# A nanobody against the pyocin activator PrtN

The surface we are looking at belongs to PrtN, a pyocin activator protein from Xanthomonadaceae. It is built from helices and their connecting loops, with a patch of aromatic and aliphatic side chains beside a stretch rich in arginine and lysine. A nanobody covers it, mainly with CDR3 and with some help from CDR2.

The target sequence: MAAWVQRIPAMADQMPASPLLAAEHALVQRYGELMDSAALTEFFKFPHERALGRAASKDDFPVPVFRLAGRNGWFARTRDVAAWLTQLAPPSP

The starting nanobody: QVQLQESGGGLVQAGGSLRLSCAASGRTDSIVNMGWFRQAPGKEREFVAAVNWLLDKTYYADSVKGRFTISRDNAKNTVFLQMNSLKPEDTAVYYCAGARILIFSRDAEDYEYWGKGTQVTVSS

In silico complex, binder last:
């Protein structure tokens, strides 16, 4: 068991980030660290923001959503959306 | 530019079974949710069952759980609704529907694509 690992110091330093970190980085580049109702509508492919609002008001929305004082609509942390994305089932053959 | 076509409807006695099919054609690669709604005369269209391709999950209205089973083919272009232990209150036009949203929804407003419907009549 022990001898199968070669020394790969440069490759270890350049290995891809975890799937969560890679997904978060990509989403933050597009949406910033918070996603508002428009961003959530776009990402989840709701037909319009009213549909997102109906879904977000229910207890079973797939990521935590919240309100911000003085702002309209729903917000989510982009990190939480990225976590949801990394938990999707693998593609079927 | 997605077309949905239902088949398999008809007349059946209470306690009987029917199997509905819905074939999707056109630009179907963006459909994530596909399923069935029904509408009895004088009533609103109501959710029956759906499958979400992305989550690989199936969903049912409470009134049909344990009696109806939704399934799909391997090409993901066709869904089926196996309807067992049919009751007169299951009588309705059954509509196939498709949606691009990534999560499940039971709301008809969230479905963009609709078939023409197939009549199911359950006699006593």
């Amino acid at each position: 068991m022990a001898a199968w690992v070669q020394r790969i110091p440069a490759m270890a330093d350049q290995m891809p980030a975890s799937p969560l970190l890679a997904a978060e980085h990509a989403l933050v580049q597009r949406y910033g660290e918070l996603m508002d109702s428009a961003a959530l509508t776009e990402f989840f492919k709701f037909p319009h923001e009213r549909a997102l609002g109906r879904a977000a008001s229910k207890d079973d929305f797939p990521v935590p959503v919240f309100r911000l004082a003085g702002r309209n609509g729903w917000f989510a942390r982009t990190r939480d959306v990225a976590a949801w994305l990394t938990q999707l089932a693998p593609p079927s053959p | 530019q997605v077309q949905l076509q239902e088949s398999g409807g008809g007349l059946v006695q209470a306690g009987g079974s029917l199997r509905l099919s819905c074939a999707a054609s056109g630009r179907t690669d963006s459909i994530v949710n596909m399923g069935w709604f029904r509408q009895a005369p004088g009533k609103e269209r109501e959710f029956v069952a759906a499958v979400n391709w992305l989550l690989d999950k199936t969903y049912y209205a409470d009134s049909v759980k344990g009696r109806f089973t939704i399934s799909r083919d391997n090409a993901k272009n066709t869904v089926f609704l196996q309807m067992n232990s049919l009751k007169p209150e299951d009588t309705a036009v059954y509509y196939c529907a498709g949606a691009r949203i990534l999560i499940f929804s039971r709301d008809a407003e969230d479905y963009e694509y609709w078939g023409k419907g197939t009549q199911v009549t359950v006699s006593s």

None of these binders has been made or assayed; every structure and every effect on binding is a prediction. Numbering runs sequentially along each chain, without an antibody numbering scheme. Edits are always in the nanobody, and each design is compared with the best so far, the incumbent.

## CDR3 and the aromatic patch

We begin with I101N and I103V together. I101 rests against the target's K45 and F46, and I103 against its F44, F46, F61 and P62. Predicted binding strength seems far lower than for the incumbent. No reliable pose emerges. Making one residue polar and shortening the other plausibly weakens the hydrophobic contact, though we cannot divide the blame.

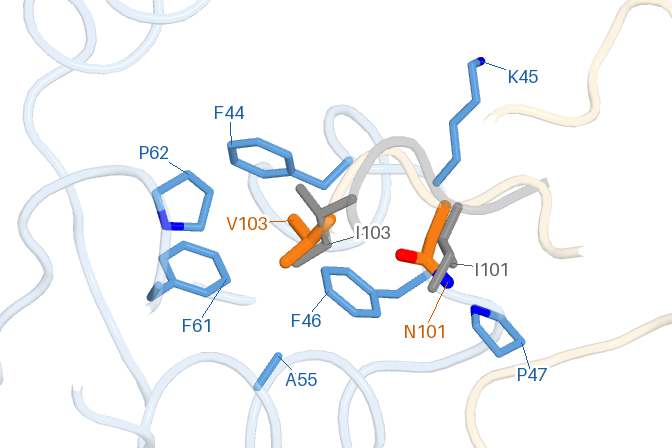
I101N and I103V near target F44, K45, F46, F61 and P62, with old side chains gray, new ones orange and target residues blue. Only one of the repeated predictions is pictured each time, with dashes for its possible hydrogen bonds; only those that persist from model to model count as bonds in the text.

Now take I103L alone, at that same cluster of target phenylalanines and proline. Incorporating it is predicted to leave affinity about the same. Leucine keeps the isoleucine's partners and adds the target's W84, so the site appears to accept either shape at this size. The starting design remains the incumbent.

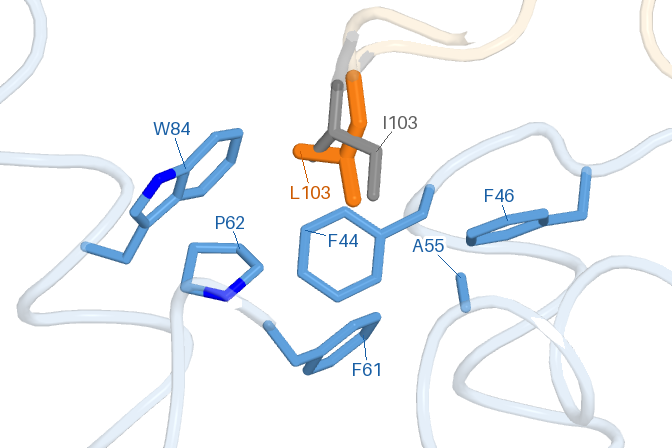
I103L among target F44, F46, F61, P62 and W84.

Next, I101A trims the side chain lying against target K45 and F46. The edit is predicted to be favorable for binding, and we carry it forward. Alanine still touches F46, and its backbone now hydrogen bonds to the backbone of K45, although the nanobody's I103 loses touch with target F61. Removing a branch so close to the main chain may let the two backbones meet more easily.

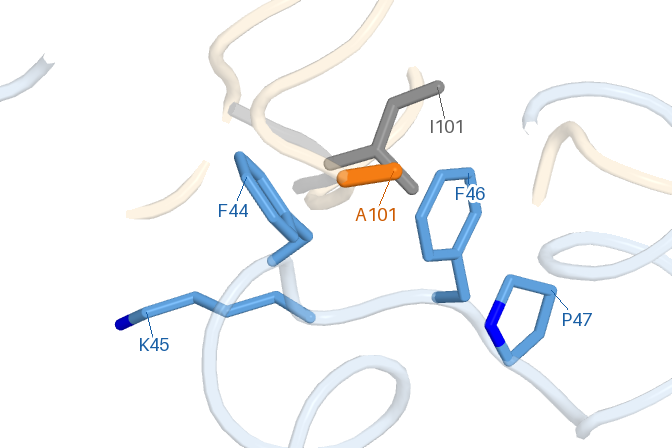
I101A beside target F44, K45, F46 and P47.

## CDR2 and both ends of the CDR3 contact

This design pairs L54I in CDR2 with R100K in CDR3. The nanobody's L54 sits against target W84 and L88, while R100 only grazes target K45. Modelled binding seems weaker than for the incumbent. The lysine grazes K45 just as arginine did, but the isoleucine loses W84 and hardly reaches L88. That lost packing is the likelier cause, though the edits come together.

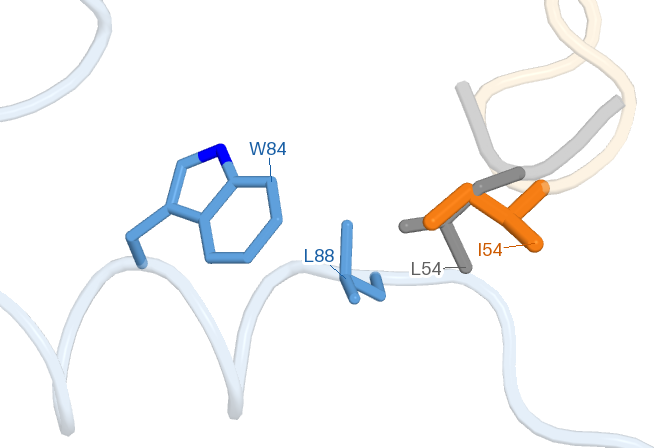
L54I beside target W84 and L88.

Now consider A101D with D110W. A101 has its backbone bond to target K45 and its contact with F46, and D110 forms a salt bridge with target R54. Incorporating the pair is expected to reduce affinity sharply. The complex has no dependable pose. Placing a charge against an aromatic ring could be costly, as could trading a salt bridge for a bulky indole.

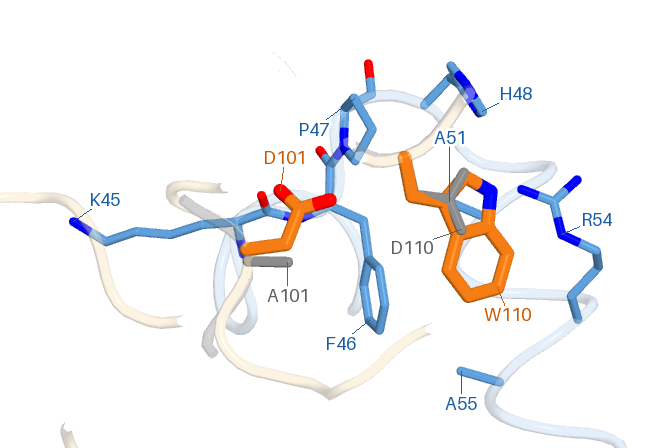
A101D and D110W, laid onto the earlier design's pose, near target K45, F46, A51, R54 and A55.

## The middle of CDR3

L102N changes a residue that makes a backbone hydrogen bond with target F44 and nestles against F44, K45 and W84. The edit is computed to be strongly unfavorable for binding. The nanobody can no longer be placed with confidence. Asparagine is close to leucine in size, so the likely problem is a polar amide among aromatic rings.

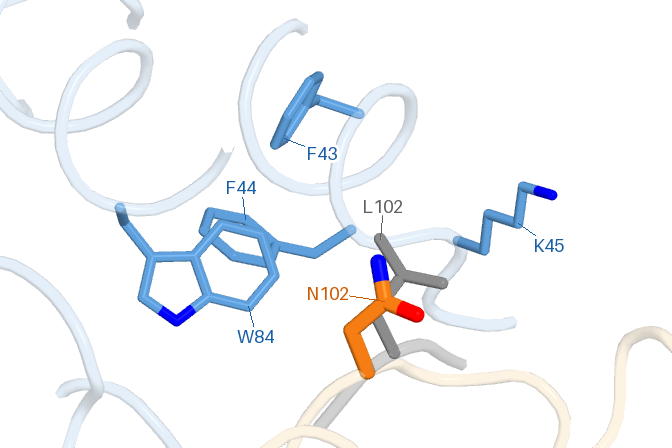
L102N near target F43, F44, K45 and W84.

L102V puts a smaller hydrophobic residue where that leucine meets target F44, K45 and W84. Predicted binding strength seems far below the incumbent's. Again there is no trustworthy pose. Being nonpolar is apparently not enough: valine may be too short to fill the space, or its early branch may hinder the backbone pairing.

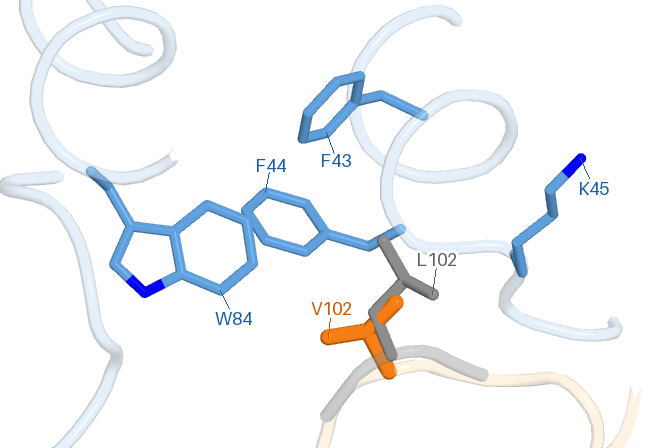
L102V near target F43, F44, K45 and W84.

## CDR2 and the helix bearing W84

Back in CDR2, L54S replaces the leucine that lies against target W84 and L88. Incorporating it is predicted to reduce affinity greatly. Both contacts go, and the serine makes a backbone hydrogen bond with target A89. Elsewhere, the nanobody's D107 gains a salt bridge to target K58 and loses packing against R54. These polar gains seem a poor exchange for the hydrophobic contact.

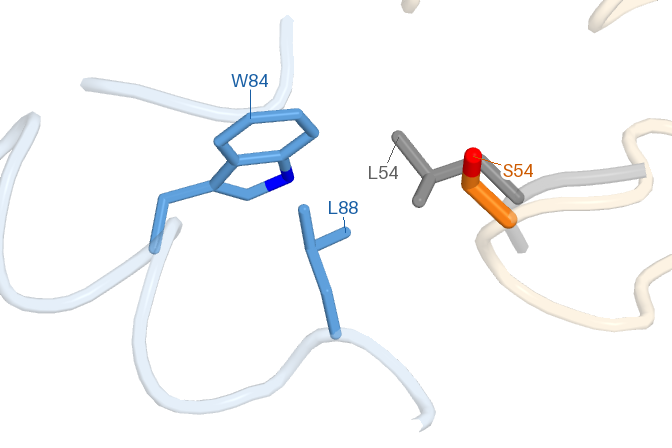
L54S beside target W84 and L88.

L54F offers the same target pair, W84 and L88, a larger side chain in place of leucine. The edit is predicted to be unfavorable for binding. Phenylalanine keeps both partners, and the nanobody's E112 picks up target P47, so the contacts do not explain the loss. Perhaps the flat ring fits this spot less comfortably.

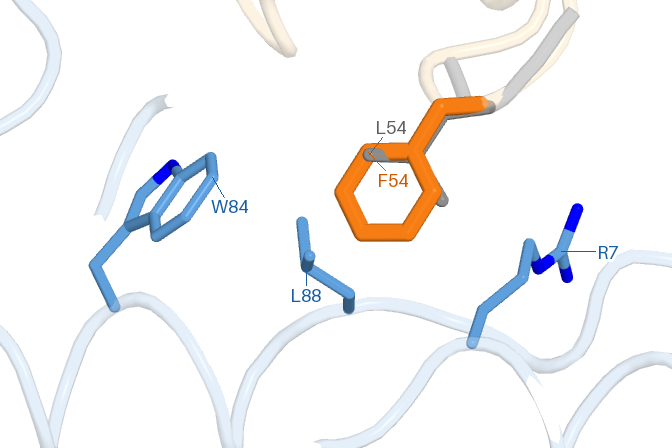
L54F with target R7, W84 and L88, the old binder laid onto the new pose.

## The basic stretch and the neighboring patch

Here we have S30D in CDR1 with R106D in CDR3. S30 has no lasting contact with the target, and R106 just brushes its K58. Computed binding strength seems higher than for the incumbent, and both edits stay. D106 forms a salt bridge with K58, D30 remains out of contact, and the nanobody's E109 loses some packing against target R54. Turning a like charge into an opposite one is an attractive explanation, but either new acid might help near so basic a surface.

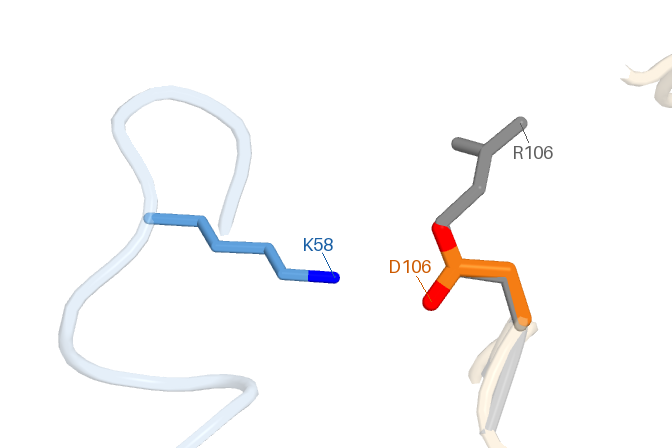
R106D beside target K58.

A101M lengthens the alanine that touches target F46. Incorporating it is not expected to alter affinity appreciably, so alanine stays. Methionine keeps the F46 contact and shows the backbone bond to target K45. Small size, then, seems unnecessary here. What alanine and methionine share, and isoleucine lacks, is an unbranched beta carbon.

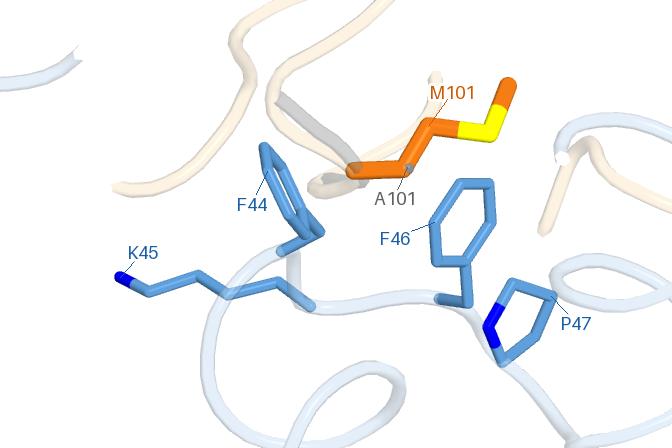
A101M beside target F44, K45, F46 and P47.

I103F brings a ring to a position whose isoleucine, in this incumbent, touches target F44, F46, P62 and W84. The edit is modelled as highly unfavorable for binding. No convincing pose is found. Since leucine is tolerated here, the inference is that the site has too little room for phenylalanine.

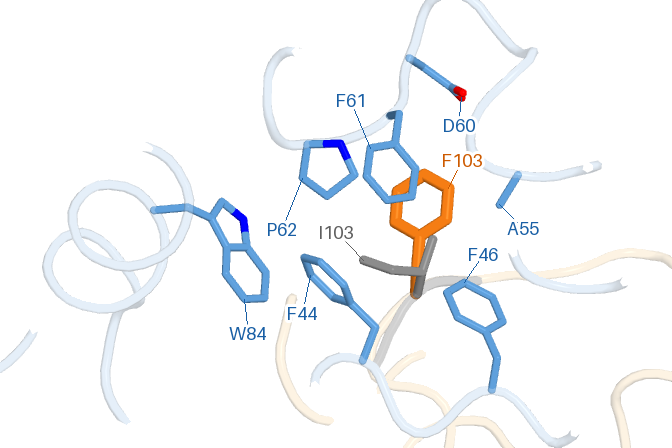
I103F among target F44, F46, F61, P62 and W84.

Next come I31T in CDR1 and D107E in CDR3. I31 makes no regular contact with the target, while D107 lies against its R54 and forms a salt bridge with it. Predicted binding seems stronger than for the incumbent, and we keep both edits. T31 is also out of contact, and E107 still lies against R54 but without the salt bridge. The contacts do not account for this gain, and neither edit can claim it alone.

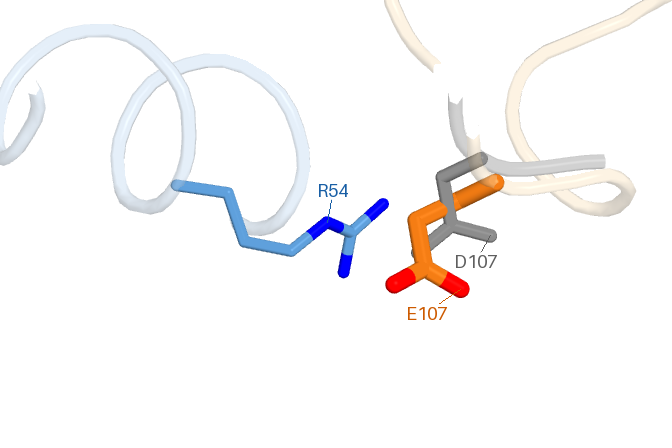
D107E beside target R54.

## Charges around K45 and R54

R100D and L102R move a positive charge along CDR3. R100 sits near the like charge of target K45, and L102 touches target F44 and W84, with its backbone bond to F44. Incorporating the pair is predicted to reduce affinity severely. D100 only skims K45, although the nanobody's D30 gains a salt bridge to it. R102 keeps the leucine's contacts and adds a hydrogen bond to the backbone of target F43, but brings its own charge close to K45. A charge in this hydrophobic site may be the cost, consistent with asparagine's result, though it is not isolated here.

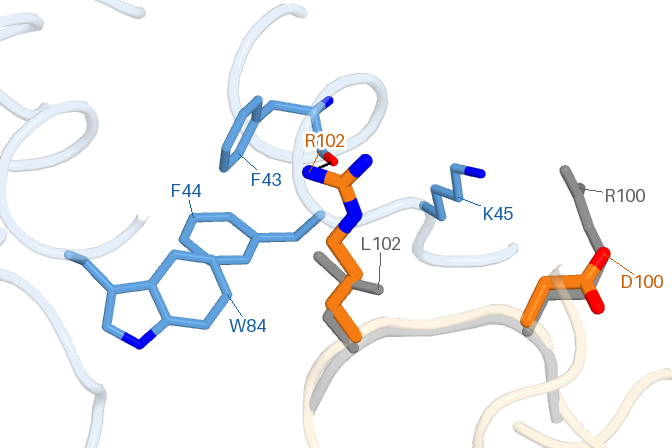
R100D and L102R near target F43, F44, K45 and W84.

Now R100K is paired with D106N. R100 is near target K45, and in this incumbent D106 only grazes target K58. The pair is predicted to be roughly neutral for binding, and the incumbent stands. K100 touches K45 lightly, N106 has no consistent contact, and the nanobody's W53 gains target P91. This suggests that the acid at 106 is dispensable, and adds to the suspicion that L54I caused the earlier loss alongside R100K.

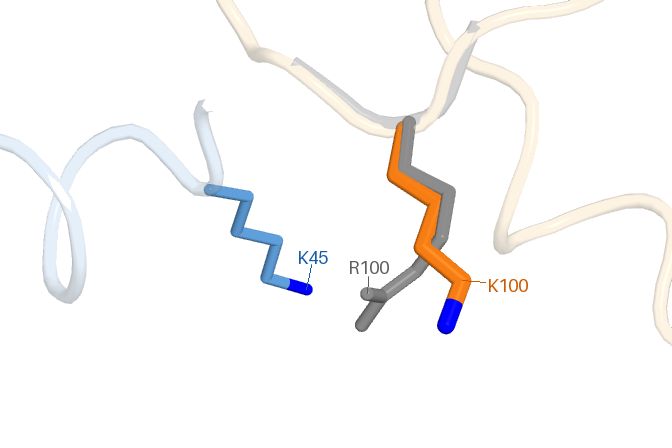
R100K beside target K45.

E109D and D110Y alter two neighboring acids. E109 forms salt bridges with target R50 and R54 and lies against R54, and D110 also bridges to R54. Expected binding strength seems lower than for the incumbent. The shorter D109 keeps only the R54 bridge. Y110 gives up its bridge, contacts target F46, A51 and A55, and hydrogen bonds to the backbones of both alanines. Elsewhere, the nanobody's I103 regains F61, E107 bridges to R54, and E112 touches P47. All this apparently fails to replace the original charge pairing.

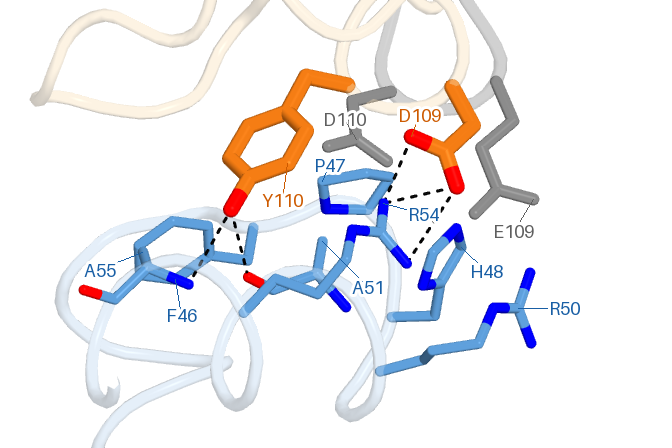
E109D and D110Y near target F46, R50, A51, R54 and A55.

## The CDR2 leucine pair

L54G and L55Y change adjacent leucines. L54 now rests on target L88, while L55 makes only glancing contact with W84 and L88. Incorporating both is predicted to reduce affinity by a large margin. Tyrosine settles against W84 and L88, and glycine makes a backbone bond to target A89, as serine did. The nanobody's I103 also gains W84, and D106 bridges to K58. The resemblance to L54S suggests that a neighbor cannot stand in for the missing leucine, though the tyrosine may carry its own cost.

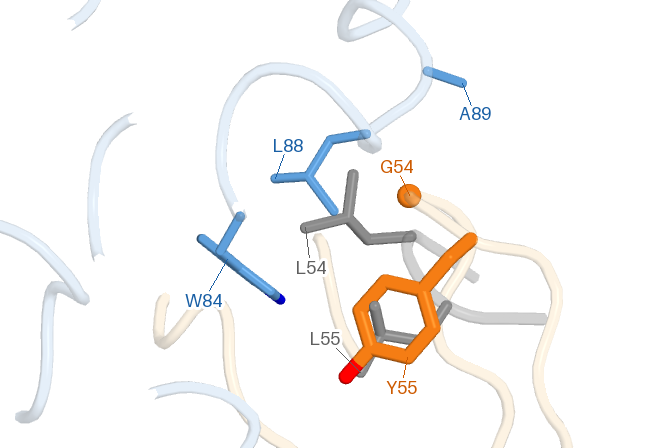
L54G and L55Y beside target W84, L88 and A89.

## What this surface wants

The best design overall carries S30D, I31T, I101A, R106D and D107E. It has a confidently modelled interface and is predicted to bind far better than the start.

Its sequence: QVQLQESGGGLVQAGGSLRLSCAASGRTDDTVNMGWFRQAPGKEREFVAAVNWLLDKTYYADSVKGRFTISRDNAKNTVFLQMNSLKPEDTAVYYCAGARALIFSDEAEDYEYWGKGTQVTVSS

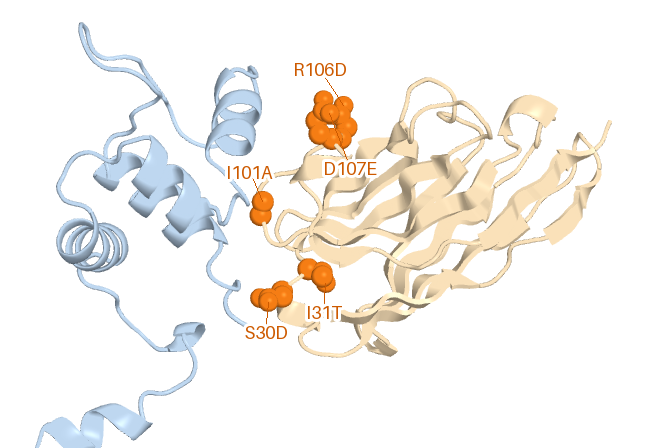
The whole final complex, with the target pale blue, the binder pale orange and side chains that differ from the start as orange spheres.

The predictions favor a hydrophobic core at nanobody positions 101 to 103, with backbone hydrogen bonds to target F44 and K45. Position 101 does best with alanine or methionine against F46. Position 102 wants leucine against F44 and W84, and 103 takes isoleucine or leucine against F44, F46 and P62. In CDR2, leucine at 54, against target L88, beats every alternative tried.

Beside that core, the predictions favor keeping the nanobody's E109 and D110 opposite the target's arginines, R50 and R54. The edits at 30, 31, 106 and 107 help as pairs, with no clear credit for any one. The things to avoid are polar or charged residues in the core, valine at 102, phenylalanine at 103, and a smaller or aromatic residue at 54. Extra contacts elsewhere repeatedly fail to rescue predicted binding when the leucines or the paired acids are disturbed.